# Mutants of a minibinder against Arabidopsis RNA polymerase subunit 8B

The starting design is an 81-residue minibinder that lays two helices across the strands and loops of its target, subunit 8B of DNA-directed RNA polymerases II, IV and V from Arabidopsis thaliana. All structures and outcomes here are computed predictions, untested by experiment.

Target sequence: MASNIIMFEDIFVVDKLDPDGKKFDKVTRVEARSHNLEMFMHLDVNTEVYPLAVGDKFTLAMAPTLNLDGTPDTGYFTPGAKKTLADKYEYIMHGKLYKISERDGKTPKAELYVSFGGLLMLLQGDPAHISHFELDQRLFLLMRKL

Starting design: GIEELVKKYQEKVDKLFKDNKGSLAYDIFIRAFDDAVGNPEKSFFKFTEEELEFFLEDALESYLNSKSPYILRVIVKVKRR

Here is the predicted structure of the unmutated complex.
């Protein structure tokens, strides 16, 4: 019996790149929406090493550890040393959830804010799909193009 | 406030990146300053002073640690298909 370490997973489609009109060589702010859970996302990506274009589809997952047995990370990552969750994905970032909020309106939305060493994510959607995240939680974000 | 905090970190960034303005880390800082004071109305990322200080320190720590292949970094792995 393997631990289910994935806290969130869906397929996203890139809707816009740099929606504020600013363009940088190494970082792109991606606006995307997910298919199954209908989440809205802004995500900063190092597109120098992981290029993305409007219309690209990718799986996005979040987990508190890369260890498949669910044990906490040691703070080190050595490619190929042992099999981890990272082996299933192409682009991985590690960060900290620094803000959880609720957006008012006729259909309430929850918002998660994560910083991956200054690369920011906003994930917004139905509270039921993201209610198990906790403030100050450290998270891996994992991406794989379809 | 927010403006004073940004000025403080702009000085640090100017010194650190005097000859390295094409780096990922520099782009992260410049975008952060834009979110906080440049064009805040066009950003979904709204900061309290405490949140901004955390974010800027997180970016700085990530940059300073980026030189070790064995210390966990912001971008842990990239593999292309």

Binder helix 2 runs along the target loop around F24, and helix 3 lies over target Y98 and G117. Between the helices, binder F45 rests among target R29, H42, Y113, L120, M121 and L122. The binder's C-terminal strand reaches target I92.

## D27->S, F44->P and K77->Y

In the starting design, D27 of helix 2 touches target F24, K26 and V27 and hydrogen-bonds to the backbone of D25 and K26. Binder loop residue F44 lies against target F40, H42 and L122. On the binder's strand, K77 meets target A86 and I92 and forms a salt bridge with D87.

Computationally, this mutant binds more favorably than the start, and it becomes the current lead. S27 keeps only the bond to target D25, P44 touches target H42, and Y77 touches target I92. Proline may stiffen the loop before binder F45, and serine removes a negative charge near target D25, but no single mutation can be credited.

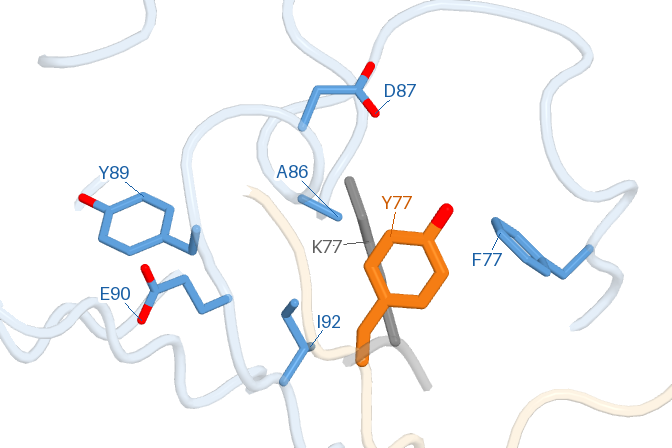
K77->Y, with the old side chain in gray, the new one in orange and target residues, including A86, D87 and I92, in blue. In every panel, a dashed line is a polar contact in that particular model; the text goes by what most predictions agree on, which may be fewer bonds.

## Y70->D

Binder Y70, in the loop after helix 3, rests against target Y76. The prediction is that Y70->D probably leaves binding about as tight, so the current lead stays. D70 forms a salt bridge with target K26 but also sits near target E48, and the attraction and repulsion may cancel.

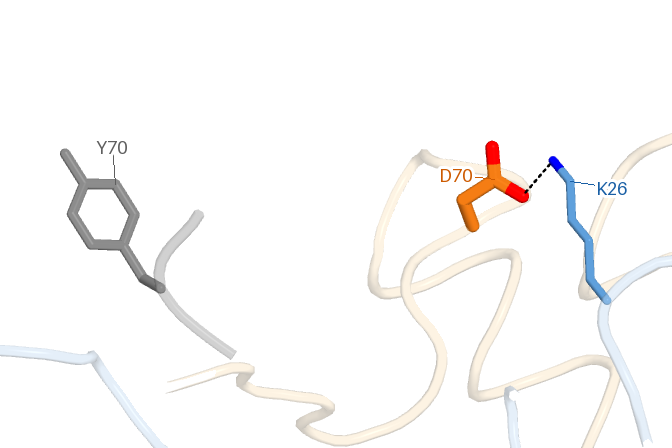
Y70->D near target K26, with the old binder laid onto the new pose.

## N39->Y

Binder N39, in the loop after helix 2, only grazes target K22. The model says N39->Y weakens the interface, and the mutation is dropped. The tyrosine lies against target K22, while binder R31 changes salt-bridge partners and binder F55 loses target G118 and L120. The bulky ring may gain its peripheral contact by disturbing more central packing.

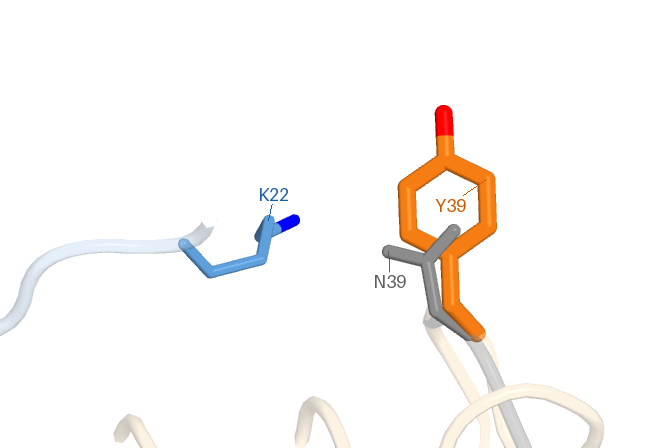
N39->Y beside target K22.

## A59->K

A59, on binder helix 3, sits just within reach of target G117 and G118. Following A59->K, the binder is expected to bind less tightly than the current lead, which stays. K59 hydrogen-bonds to the backbone of target G117, but binder F54 loses target K96 and Y98, and binder E51 loses its packing against target K99. A long side chain facing this glycine turn may shift the helix.

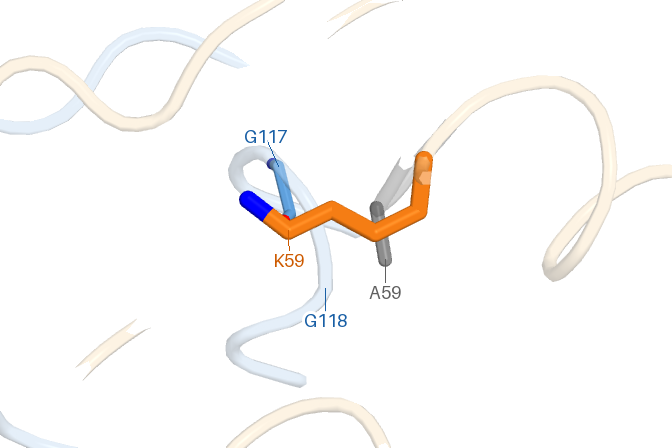
A59->K beside target G117 and G118.

## K42->E

Binder loop residue K42 leans on target D20. With K42->E, predicted binding holds steady, and the current lead is unchanged. The glutamate scarcely reaches target D20, which suggests that the side chain has room to avoid the like charge.

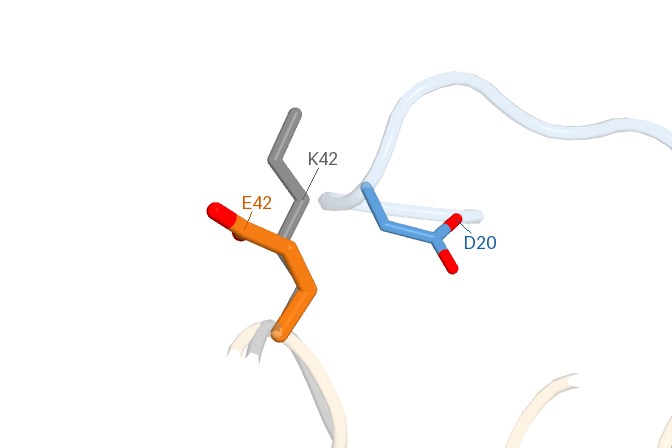
K42->E beside target D20.

## F55->V

F55, on binder helix 3, contacts target G118 and L120. In the computation, the binder carrying F55->V compares favorably with the current lead and replaces it. Valine keeps target L120 and picks up Y98, although binder K46 loses its backbone hydrogen bond to target K99. A smaller hydrophobic side chain may let the helix settle more comfortably on the target's sheet.

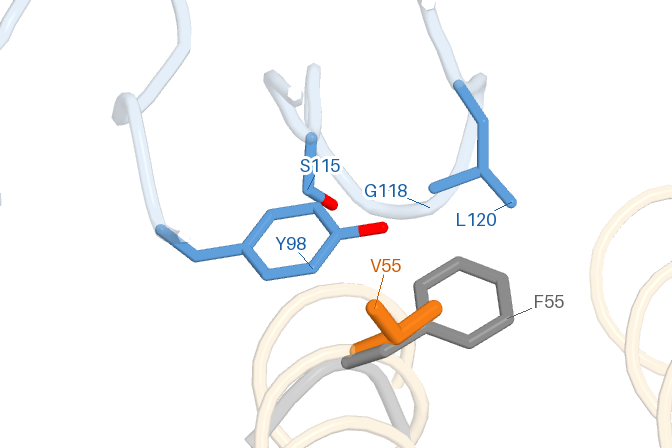
F55->V among target Y98, S115, G118 and L120.

## A32->I and Y70->D

Neither A32, on binder helix 2, nor loop residue Y70 has a lasting target contact in the current lead. Together, A32->I and Y70->D probably tighten predicted binding slightly, and both are carried forward.

I32 reaches target G118, and D70 again pairs with target K26 near E48. Binder I75, V76 and Y77 also gain packing contacts. Since Y70->D alone makes little difference in an earlier background, isoleucine filling a gap is a plausible explanation, but A32->I is never tried alone.

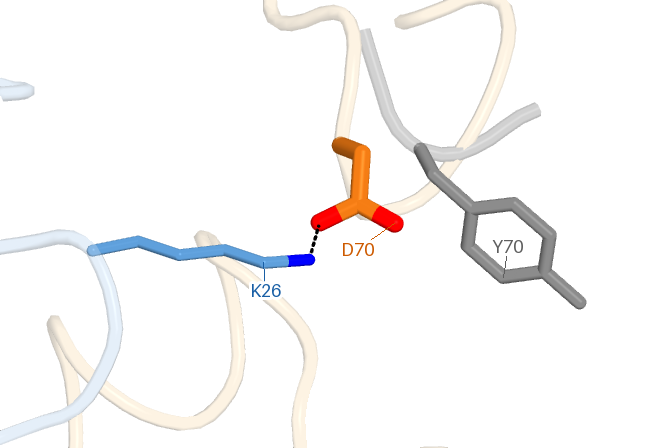
Y70->D beside target K26.

## S27->F and R31->W

On binder helix 2, S27 hydrogen-bonds to the backbone of target D25, while R31 forms a salt bridge with target D20 and lies against F24 and R29. The model says this pair of mutations weakens the interface, so neither is kept.

F27 touches target F24, and W31 touches target K22, F24 and V27. Both polar interactions disappear, and binder I30 and D34 lose target F24. The two rings may crowd out neighbors that already fit this loop, though their separate effects are unknown.

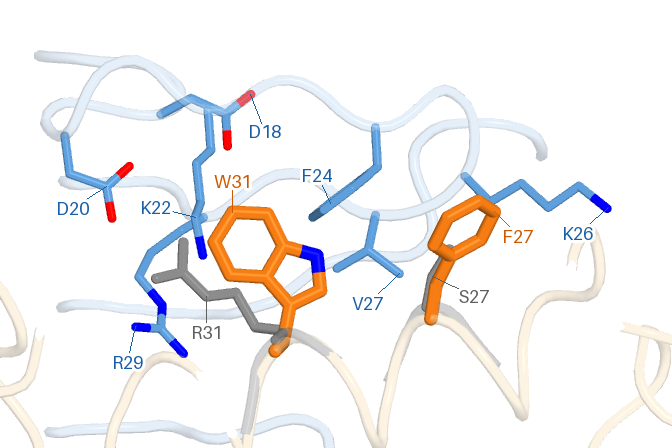
S27->F and R31->W with target residues including D20, K22, F24, V27 and R29.

## D19->N

Binder D19 lies in a loop and makes no consistent contact with the target. Following D19->N, the binder is expected to bind about as tightly as the current lead, which is retained. N19 finds no steady partner either, so the charge here probably matters little.

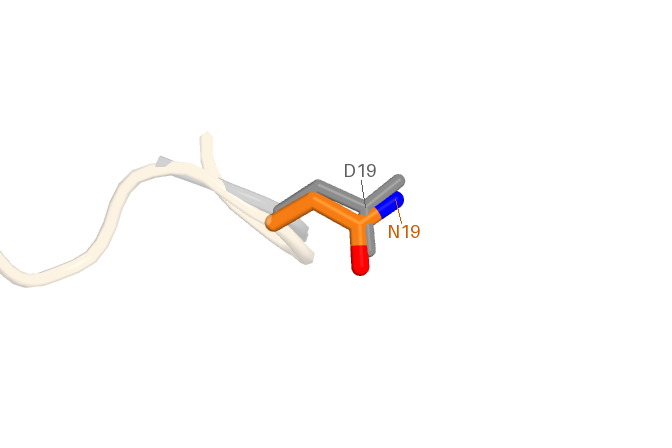
D19->N, with no target residue close enough to be drawn.

## S23->D and K79->H

Binder S23, just before helix 2, brushes target K26. Binder K79, just past the strand, lies against target E90 and shares a backbone hydrogen bond with it. With S23->D and K79->H, modelled binding stays level with the current lead, and the pair is not adopted.

D23 and H79 repeat the old contacts, while binder D70 loses its salt bridge to target K26. A bond between backbones needs no particular side chain, which may explain the tolerance at position 79.

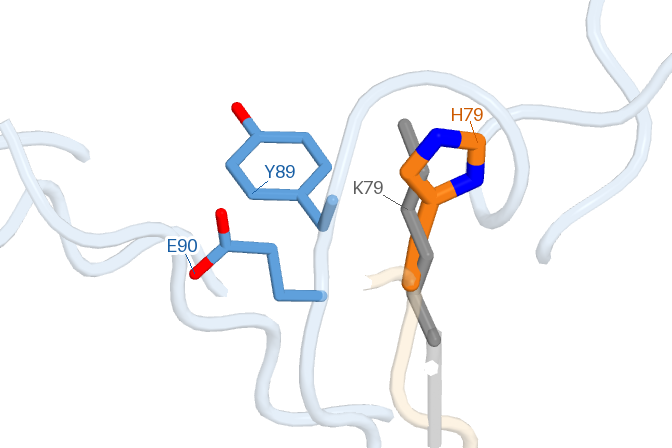
K79->H beside target Y89 and E90.

## K46->D, D58->E and A59->Q

Binder loop residue K46 is in marginal contact with target K99. On helix 3, D58 hydrogen-bonds to target S115 and the backbone of G117, while A59 skims target G117 and G118. Computationally, this mutant binds far less favorably than the current lead, and it is discarded.

The model cannot place the mutant reliably, so there are no new contacts to explain the result. Glutamate may be too long for the bonds that D58 makes, and glutamine may crowd the turn, as proposed for A59->K. A contribution from K46->D cannot be excluded.

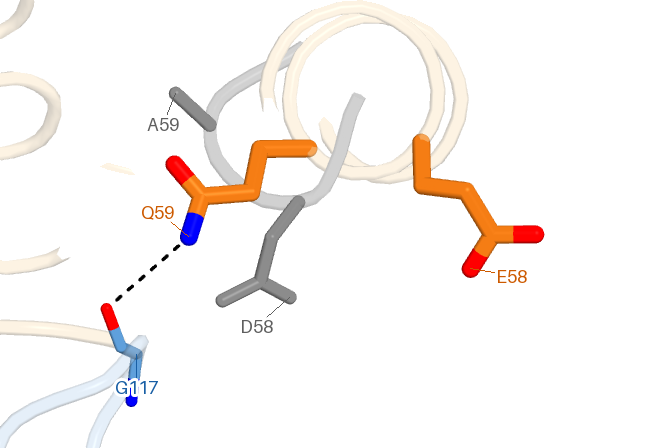
D58->E and A59->Q near target G117, with the old binder laid onto the new pose.

## K42->E and V74->N

Binder K42 touches target D20. Binder V74, in the loop entering the strand, lies against target F116 and G117 and pairs its backbone with target H94. The two mutations probably leave predicted binding about as tight, and the current lead stands.

E42 again has little contact with target D20. N74 keeps the valine's contacts and adds a hydrogen bond to the backbone of target H94, but binder I75 loses target M93 and L119. The polar gain may offset the lost packing.

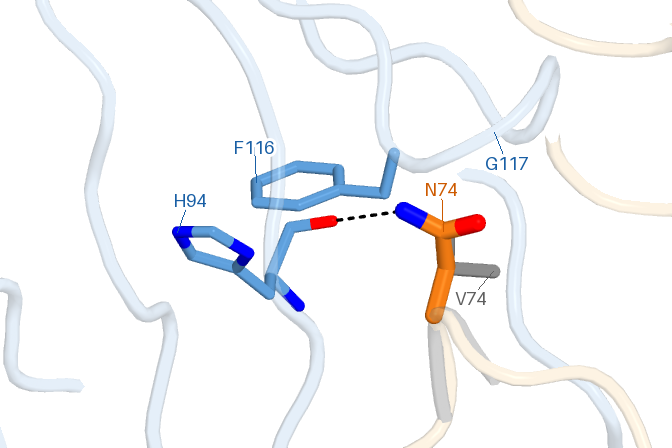
V74->N with target H94, F116 and G117.

## I28->F and V78->R

I28, on binder helix 2, rests on target G118 and L119, and strand residue V78 rests on target V49 and Y91. The model says I28->F with V78->R weakens the interface relative to the current lead, so both are left behind.

F28 keeps the same partners. R78 leaves the valine's patch for target A86 and I92, forming a salt bridge with D87 and a backbone bond with E90. Binder D70 loses target K26, and I75 loses target N46. A displaced strand, extra bulk at position 28, or both could be responsible.

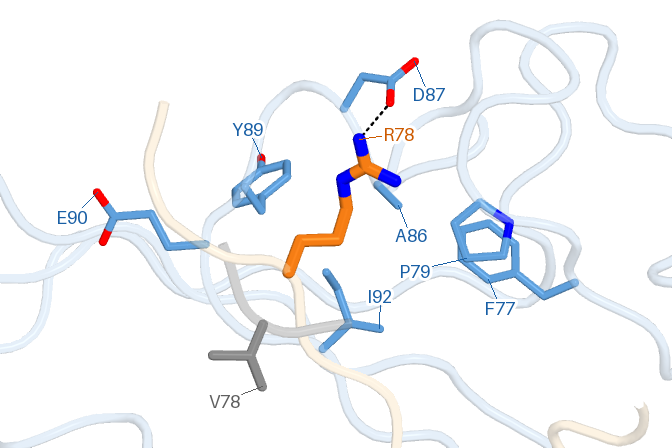
V78->R with target residues including A86, D87, E90 and I92.

## V76->I

On the binder's strand, V76 touches target F77, I92 and F140 and pairs its backbone with I92. Following V76->I, predicted binding is about as tight as in the current lead, so valine stays. Isoleucine keeps target F77, I92 and the backbone bond but loses F140. Both side chains are hydrophobic and beta-branched, which likely suits this strand position about equally.

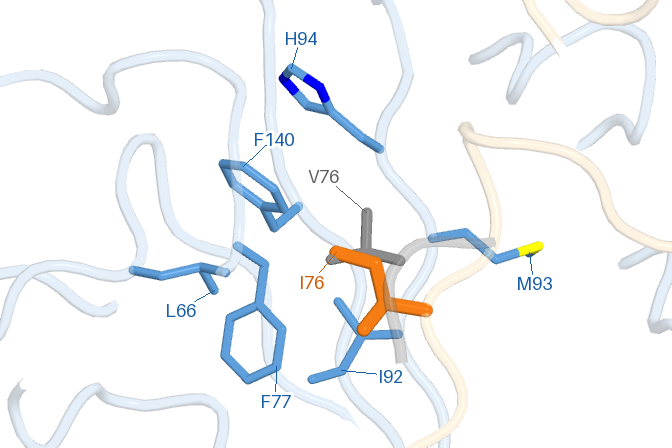
V76->I with target residues including F77, I92 and F140.

## Y77->K

Binder Y77 lies against target F77, E90 and I92, with a backbone bond to I92, and this mutation restores the starting lysine. With Y77->K, computed binding holds steady, and the current lead keeps its tyrosine.

K77 retains the pairing with target I92 and hydrogen-bonds to the backbone of target A86 and Y89. The backbone may matter more than the side chain here. This hints that the first mutant's gain comes from D27->S, F44->P or both, although the background now differs.

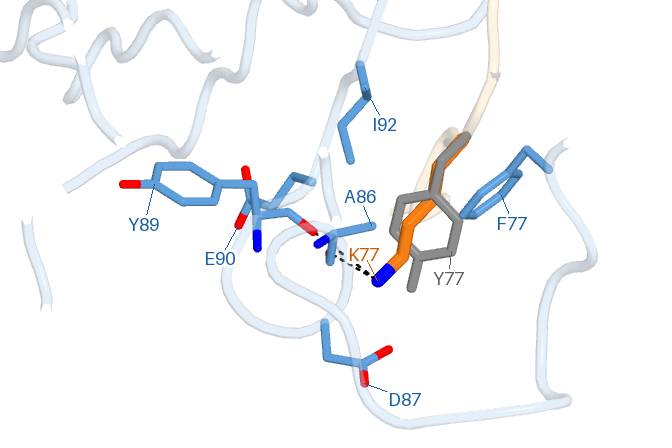
Y77->K with target residues including F77, A86, Y89 and I92.

## The final design and what the target wants

The best design overall carries D27->S, A32->I, F44->P, F55->V, Y70->D and K77->Y. It is predicted to bind far better than the start, and its interface is modelled with confidence.

Final design: GIEELVKKYQEKVDKLFKDNKGSLAYSIFIRIFDDAVGNPEKSPFKFTEEELEFVLEDALESYLNSKSPDILRVIVYVKRR

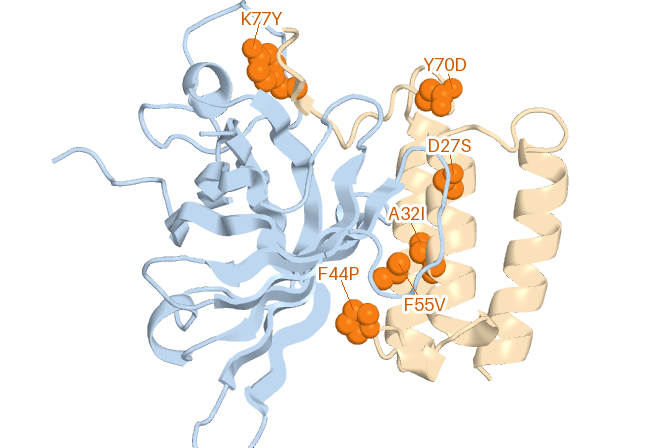
The whole final complex, with the target in pale blue, the binder in pale orange and the side chains that differ from the start as orange spheres.

The predictions favor a hydrophobic center of moderately sized side chains, with binder I28, I32 and V55 covering target G118, L119 and L120. Valine is preferred to phenylalanine at position 55. Binder F45, E51 and F54 also sit on the target's sheet, though none is mutated. Facing the turn at target G117, the favored designs keep a short, hydrogen-bonding aspartate at binder position 58 and a small alanine at 59.

Along helix 2, they keep polar residues: binder S27 bonds to target D25, and binder R31, D34 and D35 pair with target D20, K22 and R29, respectively. Binder residues 74 to 79 make backbone bonds to target H94, I92 and E90, with branched hydrophobic side chains at 75, 76 and 78 and more freedom at 74, 77 and 79.

The predictions disfavor lysine at binder position 59 and tyrosine at 39. They also disfavor the combinations that put large rings at 27 and 31, join I28->F with V78->R, or lengthen 58 and 59 alongside K46->D. On this target, they favor side chains that fit the available space and leave neighboring contacts in place.